A tryptophan on one of the target's strands presents a broad aromatic surface, with a ring nitrogen that can donate a hydrogen bond. It belongs to a bacterial lipoprotein, of which this sequence may be only one domain. All structures and binding effects here are computer predictions, not measurements.

Target: MKNTRLPLWLFAAALTACTVTLPPPSPPAARAPQAPAGPAAQARERATPIPPHDIDIAADCQRTEEDGFREDAHMRVASNDVRSLSWKLWVGRHGSCHFDLTEFRQVRKTPHIELRAIDGSGCTLMVWQDPRRVTLAHAHCEQHCTPGIYEQAWPVLFDPRSGACAQIR

Starting binder: EEKAYSLVLGKNGKIAYIALIHKNGDKIEVFLYIKDRNKDVIKKYLDELKKNIEENPDFSEEEREALTAVYEKQKEKYEKLQ

Predicted starting complex, target first:
Amino acid sequence: MKNTRLPLWLFAAALTACTVTLPPPSPPAARAPQAPAGPAAQARERATPIPPHDIDIAADCQRTEEDGFREDAHMRVASNDVRSLSWKLWVGRHGSCHFDLTEFRQVRKTPHIELRAIDGSGCTLMVWQDPRRVTLAHAHCEQHCTPGIYEQAWPVLFDPRSGACAQIR
Amino acid sequence: EEKAYSLVLGKNGKIAYIALIHKNGDKIEVFLYIKDRNKDVIKKYLDELKKNIEENPDFSEEEREALTAVYEKQKEKYEKLQ
Repeated sequence: MKNTRLPLWLFAAALTACTVTLPPPSPPAARAPQAPAGPAAQARERATPIPPHDIDIAADCQRTEEDGFREDAHMRVASNDVRSLSWKLWVGRHGSCHFDLTEFRQVRKTPHIELRAIDGSGCTLMVWQDPRRVTLAHAHCEQHCTPGIYEQAWPVLFDPRSGACAQIR
Repeated sequence: EEKAYSLVLGKNGKIAYIALIHKNGDKIEVFLYIKDRNKDVIKKYLDELKKNIEENPDFSEEEREALTAVYEKQKEKYEKLQ
């Protein structure tokens, strides 16, 4: 069907999540010719393709950060099938979000996992693995949170080998 | 074709932002999460995102355009916090 030919999702792209759907405008008038002249690859991390390997993880992370952001996340994934998920997060004393697998239907396994809320809100959970981490994140989930705090709701990061909270380095 | 990329940036052992870039045919979506600690820190990491977009040779022109659009929206939002 039609993707958005014209309307982008409204720019209610939250501070913590931003979705931009850009079909290429038919035709960019001139190719914007921004080939970088001479890239100097530094010790900076680059965007990394998500590998084609299945995610298999038993993840459990409970952590409170120094600013009071707290998360309590439990997830089991076998061969990209999410078997269980319980995730609560708190933005200090200002509010919280909570997610449980019973509220979602899995709608995608690759290149990243997607779970879509069955309540019709558009709330989506995403899981992906890169060489260093497994990330569990949310998009469009404002109604699953205390009003006003969603922009400060941070994803949870797991160590792919141990399933514990990823080290912050 | 359908592909995705992960981008994670940080400094001094602290992760500052995470992005998932998902290309599905002609549709490119970017999900960007910025750890909102301090306006000056956020600006610094937005500047690093911009450099990554401009300097990373692995991006196609379509991916670079989508990431630039996301960068511009985030920059505008944080500038309004003044």

That tryptophan is target W128, and the 82-residue minibinder meets the site mainly with three strands. All mutations are in the binder, and each variant is compared with the parent sequence, the best design so far.

## L20A and E62Y

Binder L20, on strand 2, rests against target H112 and W128, while E62, on helix 2, grazes target P24. When L20A and E62Y are applied, predicted binding weakens greatly. A20 keeps only W128, Y62 brushes target P23, and the binder shifts. Alanine may leave too little hydrophobic bulk beside the tryptophan.

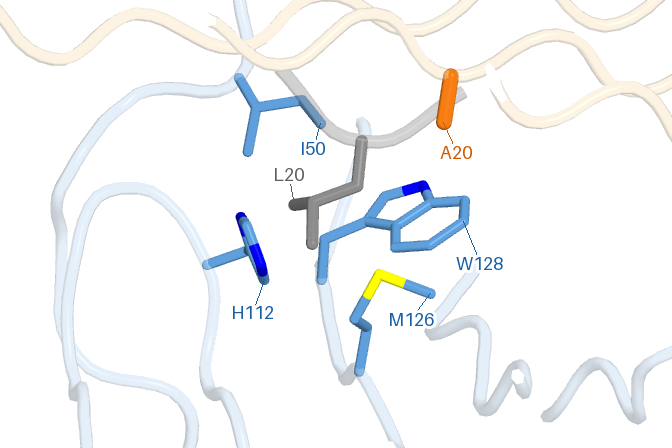
L20A near target H112 and W128, with the old side chain gray, the new one orange and target residues blue. Throughout, dashed lines are the polar contacts of just the one model drawn; the discussion ignores those that don't recur across predictions.

## K3D and Y33N

Binder K3 skims target P111. Y33, on strand 3, contacts target T16, A137, H138, W154 and P155 and hydrogen-bonds to the H138 backbone. The K3D/Y33N variant is predicted to bind far worse. D3 still skims P111, but N33 retains only W154 and P155. Asparagine seems too short to fill the space or reach that backbone.

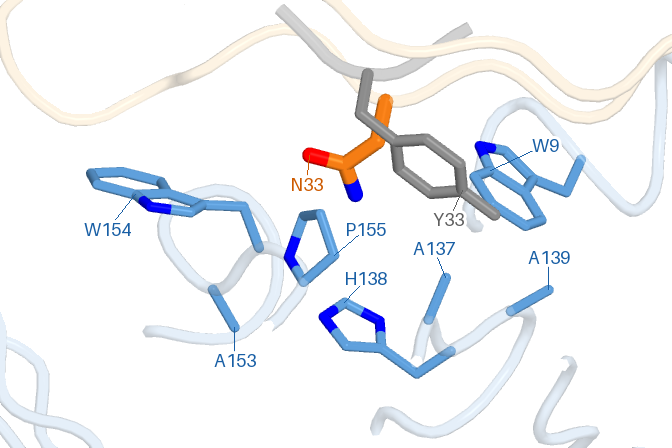
Y33N among target A137, H138, W154 and P155.

## K51P and K77Q

Neither of these helical lysines touches the target steadily. If K51P and K77Q were made, predicted binding would be essentially untouched. The binder shifts and Q77 brushes target F11, but neither mutation removes an established contact.

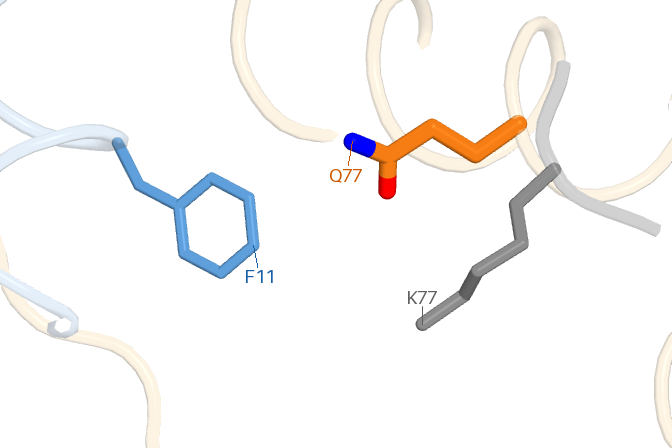
K77Q near target F11, with the old binder laid onto the new pose.

## V30T and R37L

Binder V30, on strand 3, lightly touches target C18 and T19; loop residue R37 has no steady partner. With V30T and R37L, modelled binding persists about unchanged. Backbone hydrogen bonds form from T30 to target C18 and from binder I28 to target V20, so added contacts need not bring a gain.

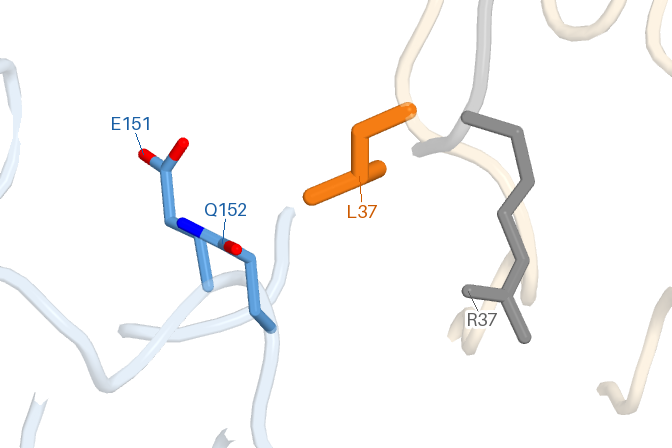
R37L near target E151 and Q152, with the old binder laid onto the new pose.

## L7A and F31V

Binder L7, on strand 1, lies against target R46 and A47, and F31, on strand 3, against target M126 and A139. The L7A/F31V variant is expected to bind worse. A7 keeps only A47, V31 keeps only M126, and the binder moves. Either smaller side chain could leave a gap.

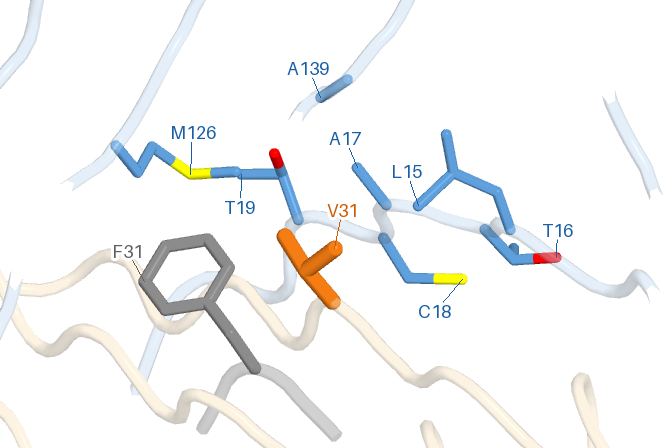
F31V near target M126 and A139.

## L9F and K35R

Binder L9, on strand 1, contacts target E45. Loop residue K35 forms a salt bridge with target E65 and leans on target W154. If L9F and K35R were made, predicted binding would improve. F9 makes only glancing contacts, while R35 bridges both E65 and D67 of the target and meets its F69 and W154. Arginine's broad, flat charged group plausibly suits this acidic and aromatic patch, though its effect is not isolated. Both mutations enter the parent sequence.

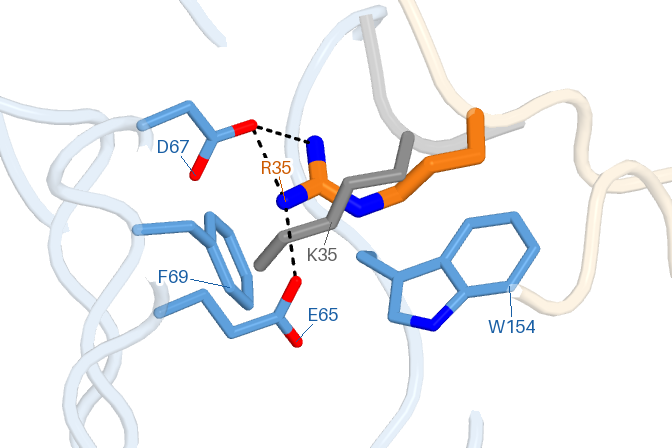
K35R among target E65, D67, F69 and W154.

## H22E and Y33F

Binder H22, on strand 2, sits against target P111 and H112, and Y33 still bonds to the target H138 backbone. When H22E and Y33F are applied, computed binding drops sharply. F33 preserves the ring contacts but has no hydroxyl for that bond. E22 loses P111 and approaches the like-charged target E114. Either the missing bond or repulsion could be responsible.

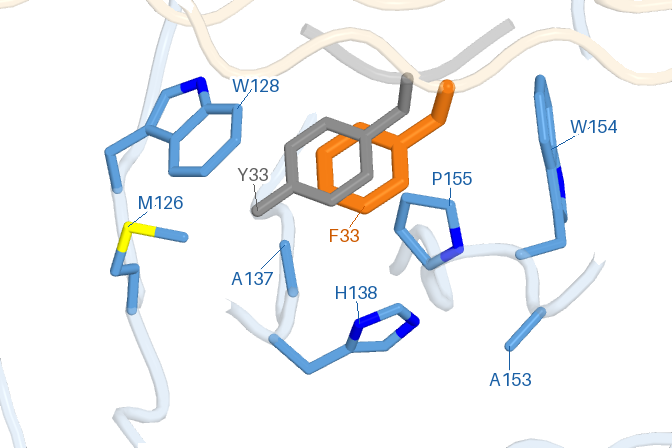
Y33F beside target A137, H138, W154 and P155.

## L7M and I18F

Binder L7 now only skirts target E45, R46 and A47, whereas I18, on strand 2, nestles among target W128, W154 and L157. The L7M/I18F variant is predicted to bind much worse. M7 stays peripheral, and F18 trades both tryptophans for target P155 as the binder shifts. A rigid ring may fit poorly where a compact, branched side chain sat.

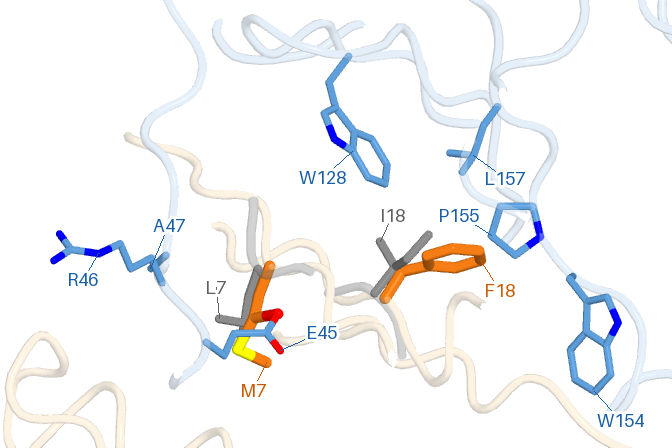
I18F and L7M with target E45, R46, W128, W154 and L157.

## K11M and F31Y

Binder K11 has no lasting contact, and F31 covers target M126 and A139. If K11M and F31Y were made, expected binding would stay much the same. M11 remains free, and Y31 keeps both partners despite a shift in pose. The ring appears sufficient, with room for a hydroxyl.

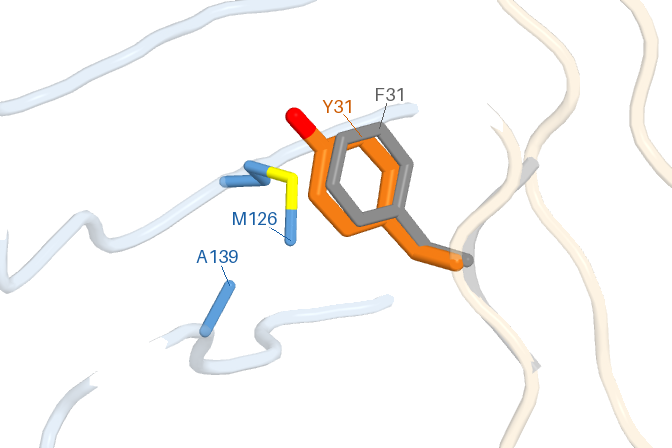
F31Y against target M126 and A139.

## L20I and R37G

Binder L20 touches target H112 and W128, while R37 still lacks a steady partner. With L20I and R37G, predicted binding holds about level. G37 makes no stable contact, and I20 loses H112 but keeps W128, which binder A4, H22 and F31 now also touch. Hydrophobic bulk at position 20 seems to matter more than reaching the histidine.

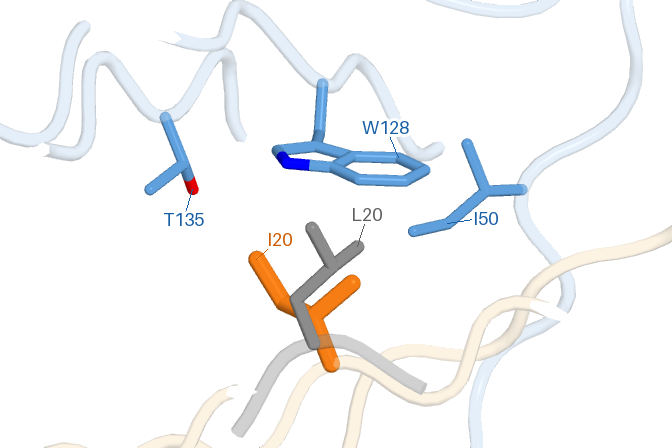
L20I near target I50, W128 and T135, with the old binder laid onto the new pose.

## K3R and Y33L

Binder K3 grazes target P111, and Y33 spans target A137, H138, W154 and P155. The K3R/Y33L variant binds far worse in the prediction. R3 finds no steady partner, and L33 keeps only W154 and P155. Like asparagine and phenylalanine, leucine loses the H138 backbone bond, suggesting that hydrophobicity alone cannot replace this tyrosine.

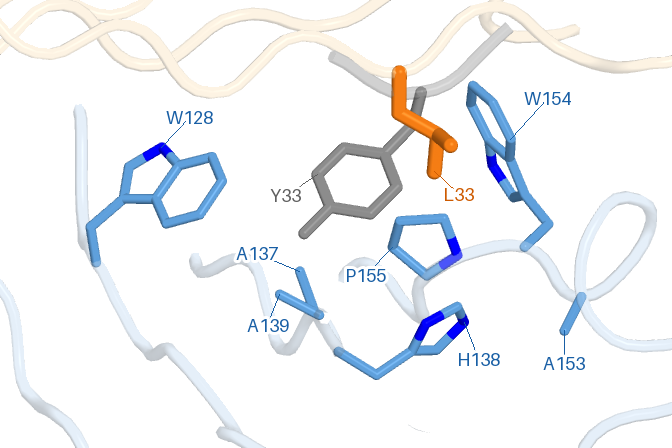
Y33L among target A137, H138, W154 and P155.

## N38S and K44S

Neither binder N38, in a loop, nor K44, on helix 1, contacts the target consistently. If N38S and K44S were made, modelled binding would improve. The serines also stay clear of the target. Elsewhere, binder I15 gains target R169 and binder D58 forms a salt bridge with target R31, while R35 loses its bridge to target E65. These contacts offer no clear explanation. Both mutations join the parent sequence.

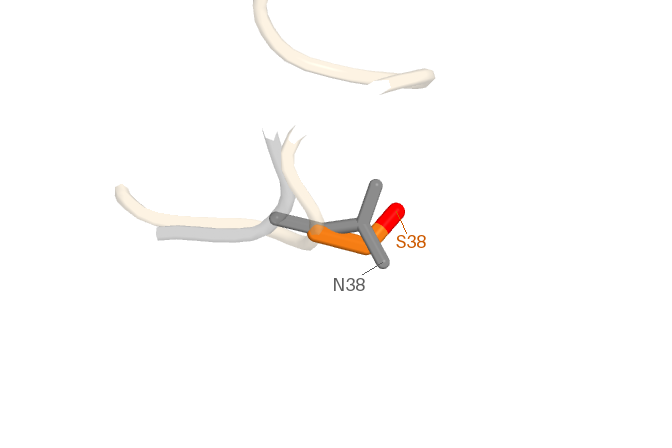
N38S, with the old binder laid onto the new pose and no target residue close enough to draw.

## G13S and K23Y

Binder G13, in a loop, brushes target I168, and K23, on strand 2, rests on target P25. When G13S and K23Y are applied, predicted binding is about unchanged. Both new residues keep these partners. The bridge from binder D58 to target R31 disappears, so it is probably dispensable.

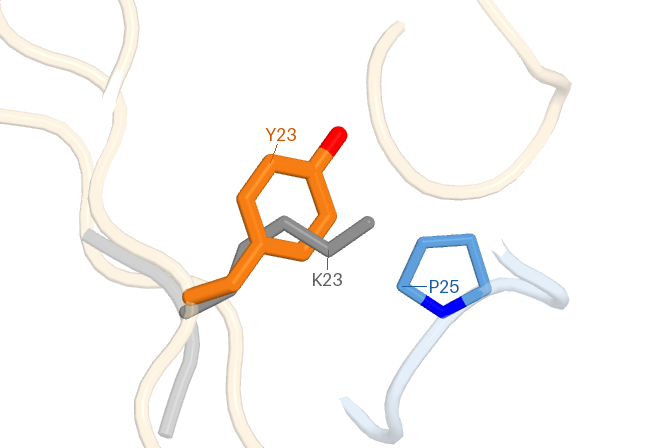
K23Y beside target P25.

## L20D and L32F

Binder L20 lies against target H112 and W128, and L32, on strand 3, skims target T16, A17 and C18. The L20D/L32F variant is expected to bind far worse. D20 hydrogen-bonds to H112 and still touches W128, F32 loses steady contact, and the binder moves. The new bond likely cannot repay the cost of placing a charge in hydrophobic surroundings.

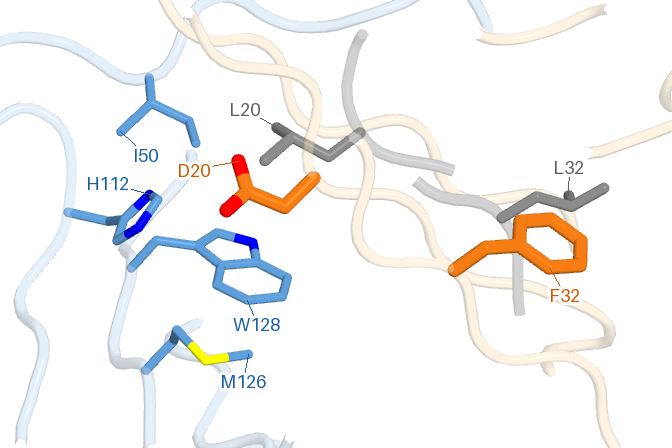
L20D and L32F, shown with target I50, H112, M126 and W128.

## A4Y and A16W

Binder A4, on strand 1, pairs its backbone with target I50 and touches I50 and P111; A16, on strand 2, grazes target W154. If A4Y and A16W were made, predicted binding would be compromised. W16 still only grazes W154, while Y4 gains target H112, M126 and W128 and a hydrogen bond to target E114. However, binder S6 loses its hydrogen bonds to target W128 and D130. The added bulk may push strand 1 out of place.

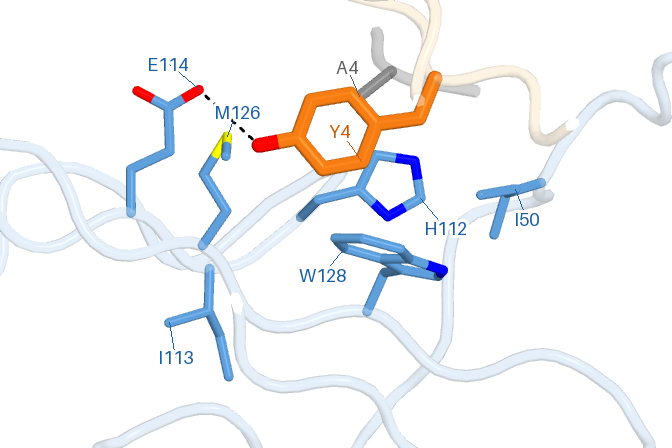
A4Y among target I50, H112, E114, M126 and W128, with the old binder laid onto the new pose.

## Y17W and K27H

Binder Y17, on strand 2, lightly touches target E45 and W154, and K27, on strand 3, contacts target T21. With Y17W and K27H, computed binding weakens. W17 brushes only W154, and H27 leaves T21 to skim target T16. The binder shifts and S6 again loses both side-chain hydrogen bonds, so the cost may be indirect.

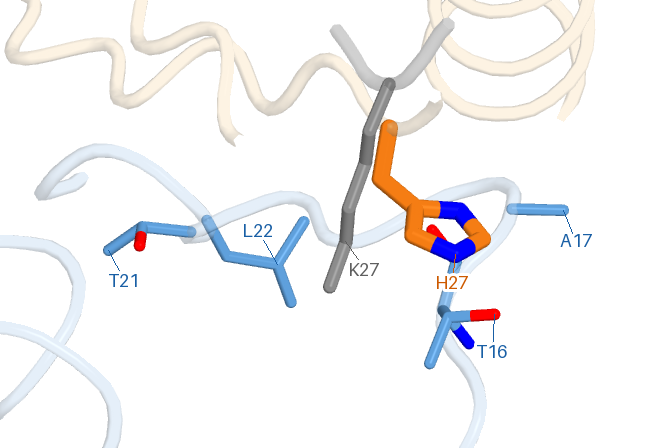
K27H near target T16, A17, T21 and L22.

## The overall best design

The best design carries L9F, K35R, N38S and K44S. It is predicted to bind far better than the starting binder, with a confidently modelled interface.

Final binder: EEKAYSLVFGKNGKIAYIALIHKNGDKIEVFLYIRDRSKDVIKSYLDELKKNIEENPDFSEEEREALTAVYEKQKEKYEKLQ

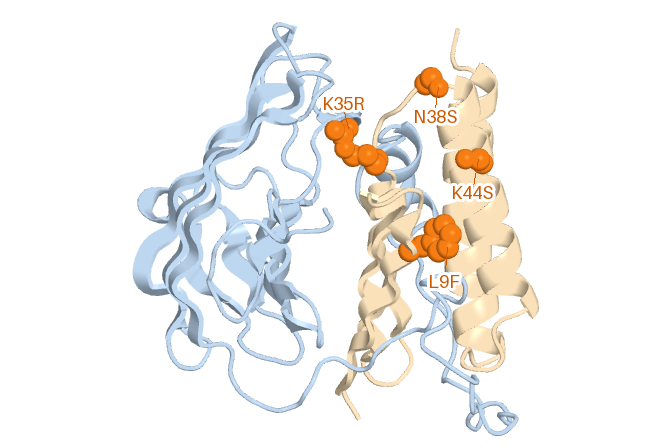
The final complex, with the target pale blue, the binder pale orange and side chains that differ from the start as orange spheres.

Because mutations come in pairs, individual preferences remain inferences. The predictions favor a hydrophobic core against target W128, M126 and W154: isoleucine at binder position 18, leucine or isoleucine at 20, and phenylalanine or tyrosine at 31. Their most consistent preference is tyrosine at 33, which supplies both a ring and a bond to the target H138 backbone.

Around this core, they favor a small residue at binder position 4 and serine at 6, whose backbones pair with target I50 and T48, and arginine at 35 facing acidic target D67. They disfavor small or charged side chains at 20, an acid at 22 near target E114, and large rings at 4 or 18.